# Mutating a minibinder against a PepSY domain-containing protein

A surface that mixes greasy and charged side chains poses a double problem: a binder must cover the hydrocarbon without leaving charges cut off from both water and a partner. The site examined here, on a PepSY domain-containing protein from a Gammaproteobacteria bacterium, had that character, with leucines and valines lying among acidic and basic residues.

Target sequence: MVSPTWLLLPKLALAESDHDLARELKQAGDIMSLEKILEKAQQLHPGHVLEVELERKELRYIYEIETVDTRGNVWEMQFDAKTAELLNSNQEK

Starting 77-residue minibinder: ERRRRARTSAFLSGGYSLEEYARAARELAAEIPDPEKRRRAVLYAIRVAWINYQVDREVDISFESFVASIMREIAAQ

Predicted starting complex, target first:
């Protein structure tokens, strides 16, 4: 029996109040797994993860990923949680 | 760079013992020179390990207790 990856999403970035919603969305197939999102983030800006958040903005859910690369630059990326589409990418350092 | 993705994958994949998570955390810390970013990256990795540990072993343990266990394992290495 394989453990579902949905536990990784809510506990990594969400307040407890959003835990049940994130689980329902993942179980219904409404959002992509964090592993998939992190794979895309690493392809764009290789580095180590500093923070992951799952946020709801209006009618969509957004993964916010913050990484530090080998040069010490910090990158913030936002992905649509349903489609894994990159919505924004900024260098913070 | 060949092992950096493997260490990240290890935290995300789960299935590791406390000793293995502790070793992975030490190795991650060694790759990040900046102390503040090192702390943030290691804490994130430990939080992921904590979630996987609870799922894998079907237990409910506080984050603080898990961190203490990881730190004891690091000290033992």
């Amino acid at each position: 029996m394989v453990s579902p990856t949905w536990l990784l999403l809510p506990k990594l970035a969400l307040a407890e109040s959003d835990h049940d919603l994130a689980r329902e969305l993942k179980q219904a197939g409404d959002i992509m797994s964090l592993e998939k999102i992190l794979e895309k983030a690493q392809q764009l800006h290789p580095g180590h993860v500093l923070e992951v958040e799952l946020e709801r903005k209006e009618l969509r859910y957004i993964y916010e990923i913050e990484t530090v690369d080998t040069r010490g630059n910090v990158w913030e990326m936002q992905f649509d949680a349903k489609t894994a589409e990159l919505l924004n990418s900024n260098q913070e350092k | 760079e060949r092992r950096r993705r493997a260490r990240t994958s290890a935290f995300l994949s789960g299935g590791y013992s406390l000793e293995e998570y502790a070793r992975a955390a030490r190795e991650l810390a060694a790759e990040i020179p900046d102390p503040e970013k090192r702390r943030r990256a290691v804490l994130y990795a430990i939080r992921v390990a904590w979630i996987n540990y609870q799922v894998d072993r079907e237990v409910d343990i506080s984050f603080e207790s898990f961190v203490a266990s990881i730190m004891r394992e690091i000290a033992a290495q």

All structures and changes in binding came from a computational model that assessed predicted interfaces, and none was measured. Each candidate was built on the best design so far, called the baseline, and compared with it.

## 1. Y44F

The Y44F variant was predicted to be far better able to bind the target. On the binder's second helix, Phe44 lay against target Val49 and Val52, as Tyr44 had, although the binding pose shifted. Losing the hydroxyl probably spared the cost of burying a polar group beside these nonpolar strand residues. Y44F entered the baseline.

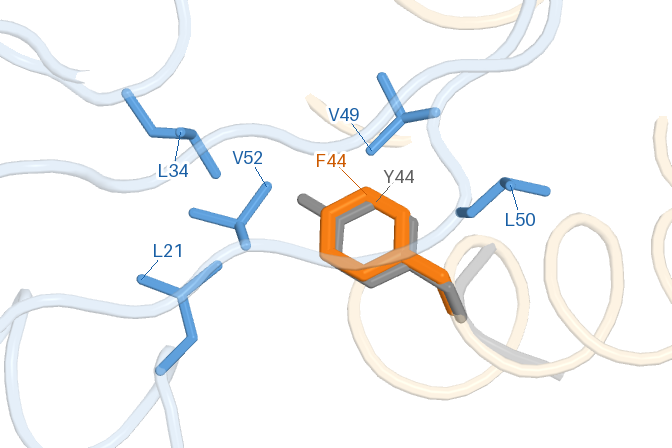
Y44F near target Val49 and Val52, with the old binder laid onto the new pose; in close-ups the old side chain is gray, the new one orange and target residues blue. Throughout, dashed lines are the polar contacts of just the one model drawn; the discussion ignores those that don't recur across predictions.

## 2. R47L

Under R47L, predicted affinity fell sharply. Arg47, on the second helix, had only grazed target Leu14, whereas Leu47 met target Leu34, Glu35 and Leu38 in a different pose. The new contacts therefore reflected a repositioned binder, apparently a less favorable arrangement in this sequence. The baseline was unchanged.

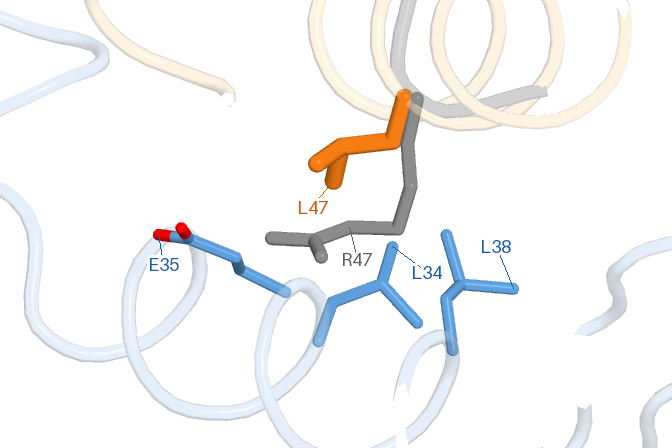
R47L with target Leu34, Glu35 and Leu38, the old binder laid onto the new pose.

## 3. R5F, L28N, R40S

The modelled verdict on R5F, L28N and R40S together was a severely impaired binder, and the candidate was dropped. No reliable pose emerged. Binder loop residue Arg5 had made no lasting contact, but Leu28 on the first helix had rested on target His48. Arg40, on the second helix, had lain against target Leu50 and formed salt bridges with Glu51 and Glu66. Serine could not replace those bridges, a plausible cause that this combination did not isolate.

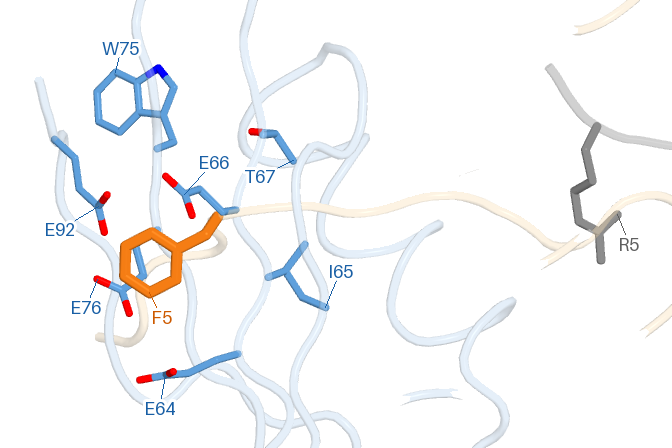
R5F near target Glu64, Glu66 and Trp75, the variant laid onto the earlier pose.

## 4. S13K, F44H, F63V

The S13K, F44H, F63V variant was expected to bind far less well and was set aside. The model could not place it with confidence. In the baseline, binder loop residue Ser13 had brushed target Glu35, Phe44 had covered target Val49 and Val52, and Phe63 on the third helix had contacted target Leu14. Exchanging the phenylalanines for a polar ring and a small side chain may have weakened both hydrophobic patches.

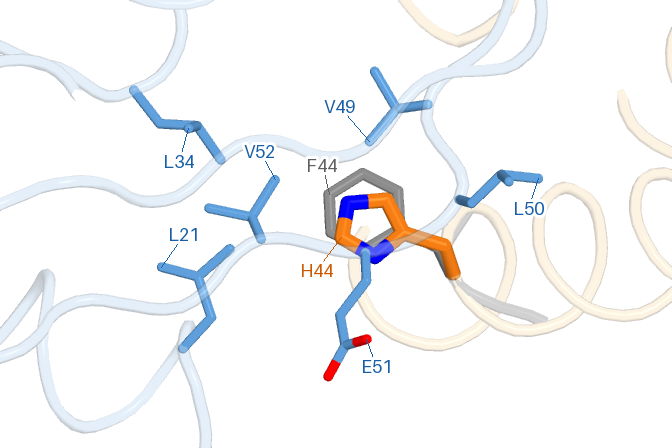
F44H near target Val49, Leu50 and Val52, the variant laid onto the earlier pose.

## 5. R5K, I46V, R47I

With R5K, I46V and R47I, computed affinity dropped steeply, and the baseline stood. The complex had no dependable pose. Binder Arg5 had lacked a stable partner, Ile46 on the second helix had touched target Trp6, and Arg47 had scarcely reached target Leu14. These modest contacts did not explain so large a loss.

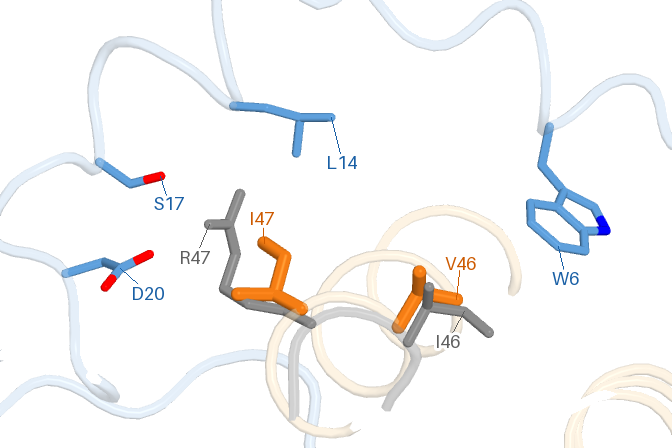
R47I and I46V near target Trp6, Leu14 and Ser17, the variant laid onto the earlier pose.

## 6. L43R, R47L, R57N

The combination of L43R, R47L and R57N was assessed as an improved binder in the model. All lay on the second helix. Leu43 had contacted target Leu9 and Leu14; Arg43 instead lay along target Leu12, hydrogen-bonded to the backbone of Ala13 and formed a salt bridge with Asp18. Arginine suited such a spot, having a hydrocarbon stem and a charged, hydrogen-donating tip. Leu47 settled against target Asp18, while position 57 remained without a steady partner.

The pose shifted, bringing binder Trp50 onto target Leu14, Ile51 onto Leu25 and Val55 onto Lys26. Since R47L alone had been unfavorable, its effect appeared to depend on the accompanying mutations. All three were carried forward.

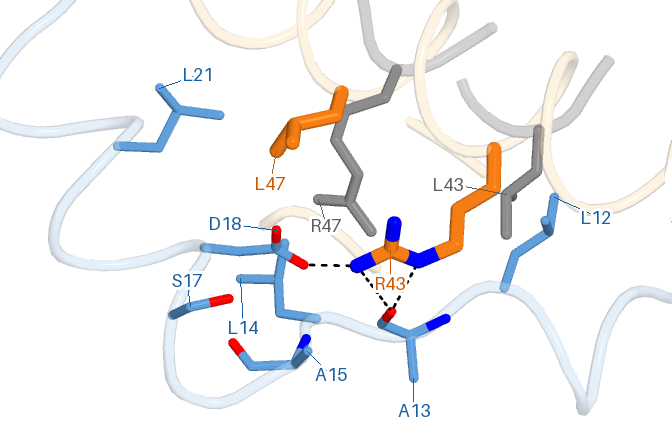
L43R and R47L with target Leu12, Ala13, Leu14 and Asp18.

## 7. F44L, N52A, F63G

F44L, N52A and F63G were predicted to leave the binder much less able to engage the target, and were not kept. No convincing pose remained. Binder Phe44 had covered target Val49 and Val52, Asn52 on the second helix had grazed target Ile31, and Phe63 now spanned target Leu12, Ala13 and Leu14 in the baseline. Lost aromatic surface was a likely cause, though glycine could also have destabilized the third helix.

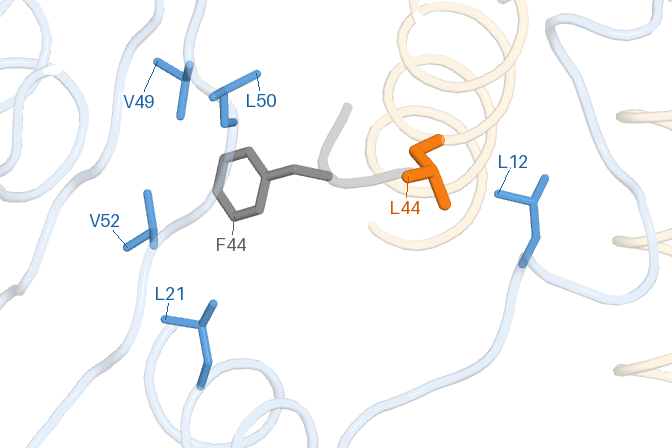
F44L near target Leu21, Val49 and Val52, the variant laid onto the earlier pose.

## 8. R7D

Under R7D, predicted affinity held about steady. Binder loop residue Arg7 had made only marginal contact with target Gln42, and Asp7 had no persistent partner. Tolerance of a charge reversal suggested that this position contributed little to the interface. The baseline kept Arg7.

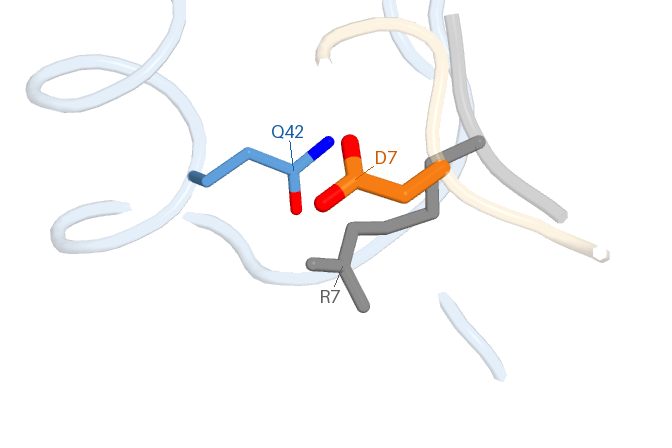
R7D with target Gln42.

## 9. A41E

The modelled verdict on A41E was a greatly impaired binder, so Ala41 was retained. This second-helix residue had sat just within reach of target Val49 and Leu50, and the glutamate variant could not be placed reliably. A longer, charged side chain probably found too little room or water there, and target Glu66 nearby may have repelled it. Light contact did not mean that a position was free to vary.

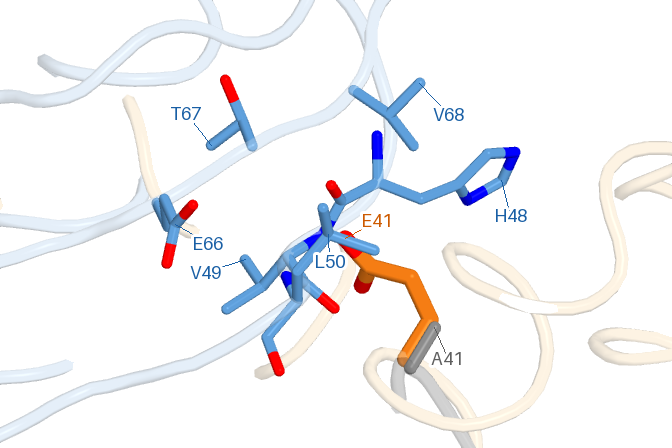
A41E near target Val49, Leu50 and Glu66, the variant laid onto the earlier pose.

## 10. L47R

The L47R reversion was expected to leave the binder less able to bind. Leu47 had rested on target Asp18, but Arg47 contacted target Leu12 rather than pairing with that acid. As the pose shifted, binder Arg43 lost its packing on target Leu12 and its hydrogen bond to Ala13, and Trp50 left target Leu14. New contacts from binder Ile51 to target Lys11 and Leu12 apparently did not compensate. Leucine was thus preferred in this background, perhaps because arginines a helical turn apart competed for the same target segment. Leu47 stayed.

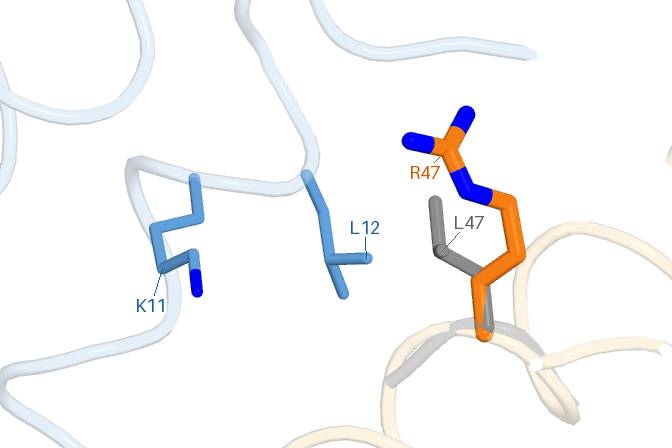
L47R with target Lys11 and Leu12, the old binder laid onto the new pose.

## 11. E31S, R39K, F63Y

With E31S, R39K and F63Y, computed affinity went down. On the binder's first helix, Ser31 kept the hydrogen bond that Glu31 had made to target His48 but lost the packing. On the second, position 39 moved from target Leu8 to Lys11, placing like charges close together. Tyr63 preserved the contacts with target Leu12, Ala13 and Leu14 and added a hydrogen bond to the Leu12 backbone, while binder Val55 lost target Lys26. The losses seemed to outweigh the new bond, though no single mutation could be blamed. None was adopted.

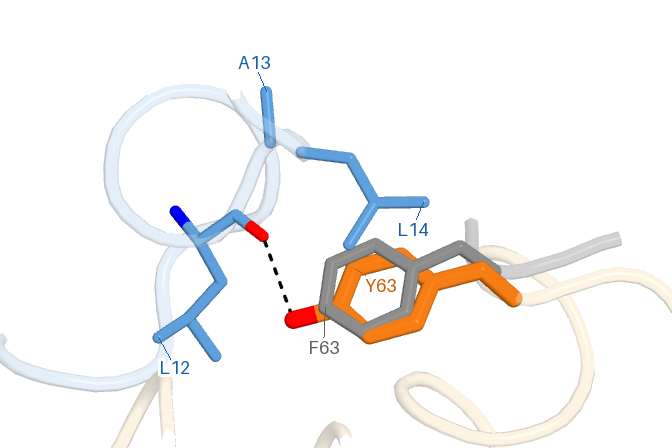
F63Y with target Leu12, Ala13 and Leu14.

## 12. F44R

F44R was assessed as a severely impaired binder in the model and was discarded. Phe44 had covered target Val49 and Val52, whereas Arg44 gave no trustworthy pose. A charged group was presumably costly to bury against these valines, even with acidic residues nearby. This agreed with the earlier preference for phenylalanine over tyrosine.

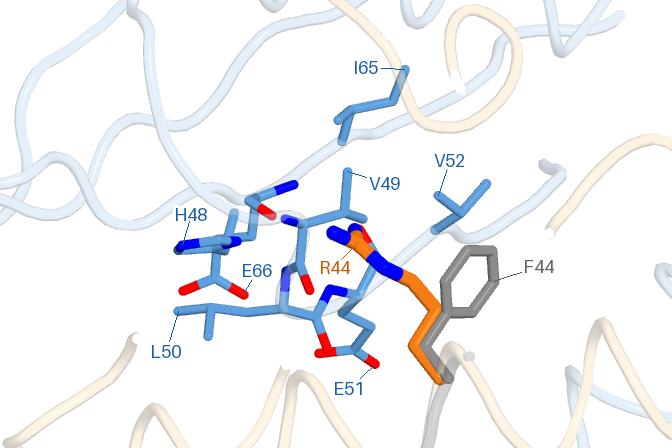
F44R near target Val49, Glu51 and Val52, the variant laid onto the earlier pose.

## 13. R40A

The R40A variant was predicted to bind far more weakly, and the baseline held. It had no well-defined pose. Alanine removed both the stem that had lain on target Leu50 and the charge that had paired with Glu51 and Glu66. This single mutation marked binder Arg40 as a likely anchor, and its loss could have been enough to explain candidate 3.

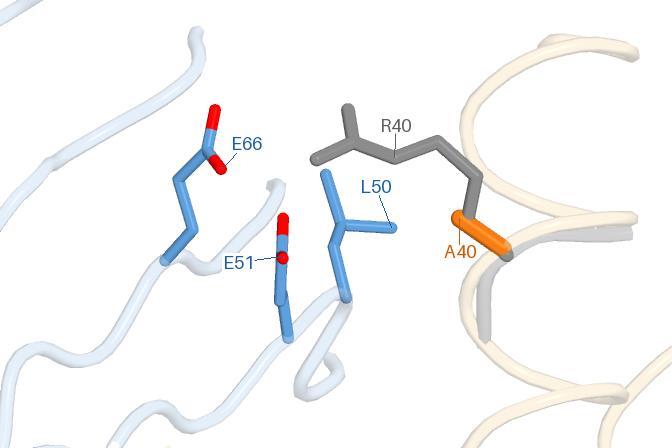
R40A with target Leu50, Glu51 and Glu66, the variant laid onto the earlier pose.

## 14. Q54K

Under Q54K, modelled affinity declined sharply. Gln54, on the binder's second helix, had hydrogen-bonded to target Lys26, and the lysine variant could not be positioned with confidence. The mutation probably replaced a hydrogen-bond acceptor with a repulsive positive charge. Gln54 was retained.

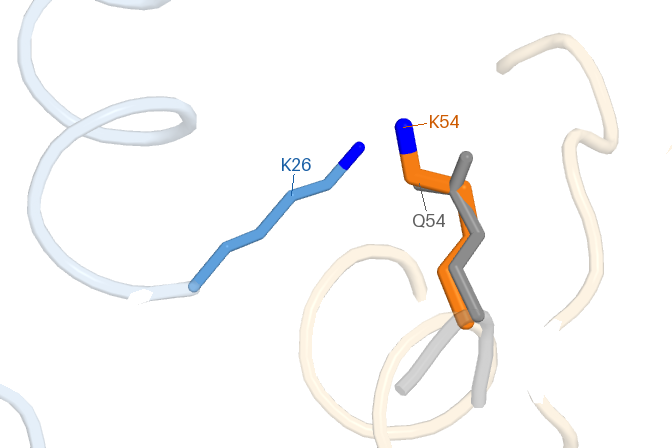
Q54K with target Lys26, the variant laid onto the earlier pose.

## 15. L12F, R40V, M71F

The computed verdict on L12F, R40V and M71F was a greatly impaired binder, which was not pursued. No reliable pose was found. Binder loop residue Leu12 had contacted target Ile31, Leu34, Glu35 and Leu38, and Met71 on the third helix had touched target Leu7 and Leu9. Valine could not reproduce the salt bridges of binder Arg40. Given the R40A result, that may have sufficed, leaving the effect of either phenylalanine unresolved.

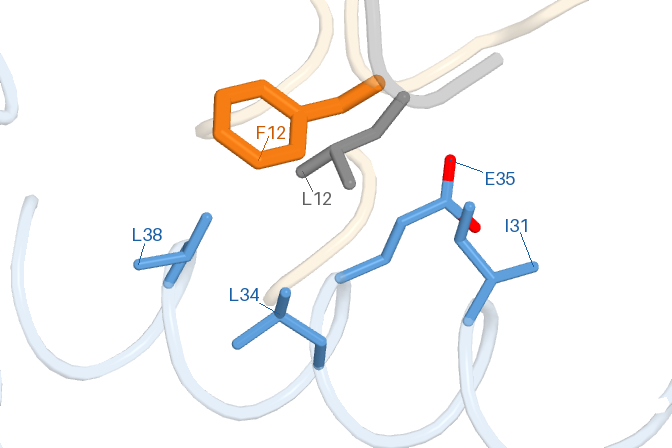
L12F with target Ile31, Leu34, Glu35 and Leu38, the variant laid onto the earlier pose.

## 16. E1M, L12F, K37W

E1M, L12F and K37W were expected to leave the binder better able to bind. Neither Glu1 nor Met1 held a steady contact. Binder Phe12 occupied the same patch as Leu12, against target Ile31, Leu34, Glu35 and Leu38. On the second helix, Trp37 kept the contacts of Lys37 with target Leu50, Val68 and Val74 and extended to Gly72. Binder Phe44 also reached target Leu38. Larger aromatic groups plausibly covered these mostly nonpolar patches more fully, although their contributions were not separated. All three mutations joined the baseline.

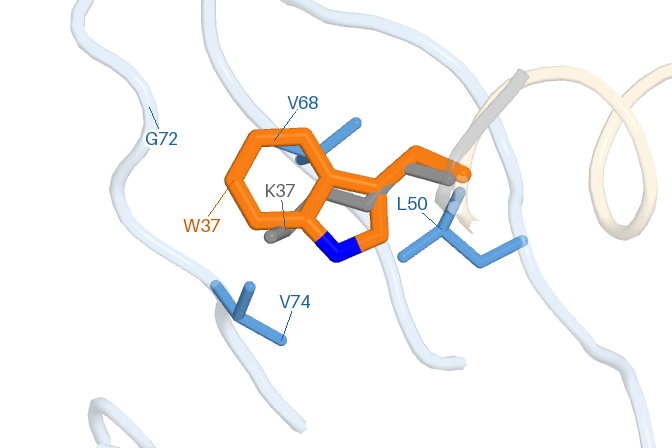
K37W with target Leu50, Val68, Gly72 and Val74.

## 17. F12I, L28Q, R40K

With F12I, L28Q and R40K, predicted affinity went down. Binder Ile12 retained target Leu34, Glu35 and Leu38 but no longer reached Ile31. Gln28 only brushed target His48, as Leu28 did in this baseline, and binder Arg26 gained contact with target Trp6. Lys40 preserved the packing on target Leu50 and the salt bridges to Glu51 and Glu66. Reduced coverage at position 12 was the most visible loss, but lysine may also have been a poorer substitute than its contacts implied. The baseline was unchanged.

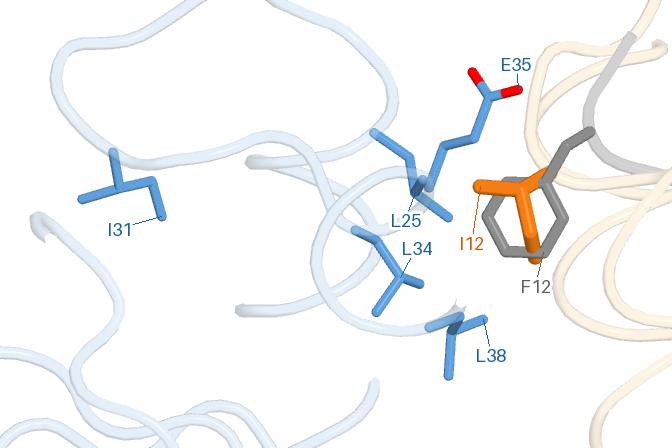
F12I with target Ile31, Leu34, Glu35 and Leu38.

## Final design and interface preferences

Candidate 16 was the best design overall, carrying E1M, L12F, K37W, L43R, Y44F, R47L and R57N. It was predicted to bind far better than the starting design, with a confidently modelled interface.

Final sequence: MRRRRARTSAFFSGGYSLEEYARAARELAAEIPDPEWRRRAVRFAILVAWINYQVDNEVDISFESFVASIMREIAAQ

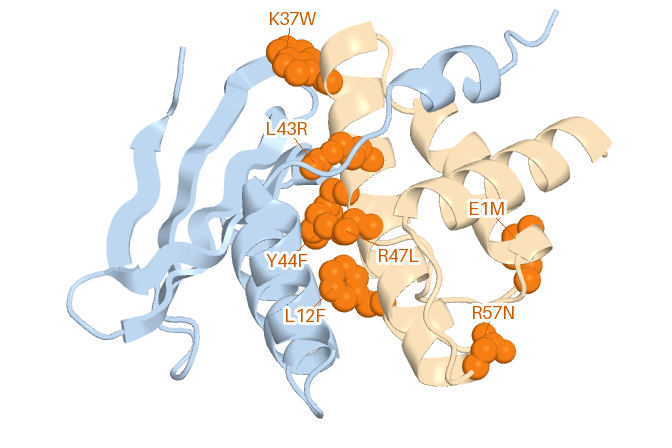
The final complex, with the target pale blue, the binder pale orange and side chains that differ from the start shown as orange spheres.

The predictions favored aromatic side chains over the target's nonpolar patches. The clearest case was binder Phe44 on target Val49 and Val52. Phe12 against the target helix bearing Ile31 to Leu38 and Trp37 over target Leu50, Val68 and Val74 were supported only jointly. Binder Phe63 and Trp50 covered the target loop around Leu14, and Ile51 lay on the helix around Leu25.

At the charged positions, the predictions favored complementary partners: a long basic side chain at binder position 40 for target Glu51 and Glu66, and neutral Gln54 for target Lys26. Binder Arg43 paired with target Asp18 and the Ala13 backbone, and in that design leucine was preferred at position 47.

The changes to avoid, according to the model, were polar or charged groups at binder position 44, glutamate in place of the small Ala41, short side chains at 40, lysine at 54, and Leu47 without its accompanying mutations.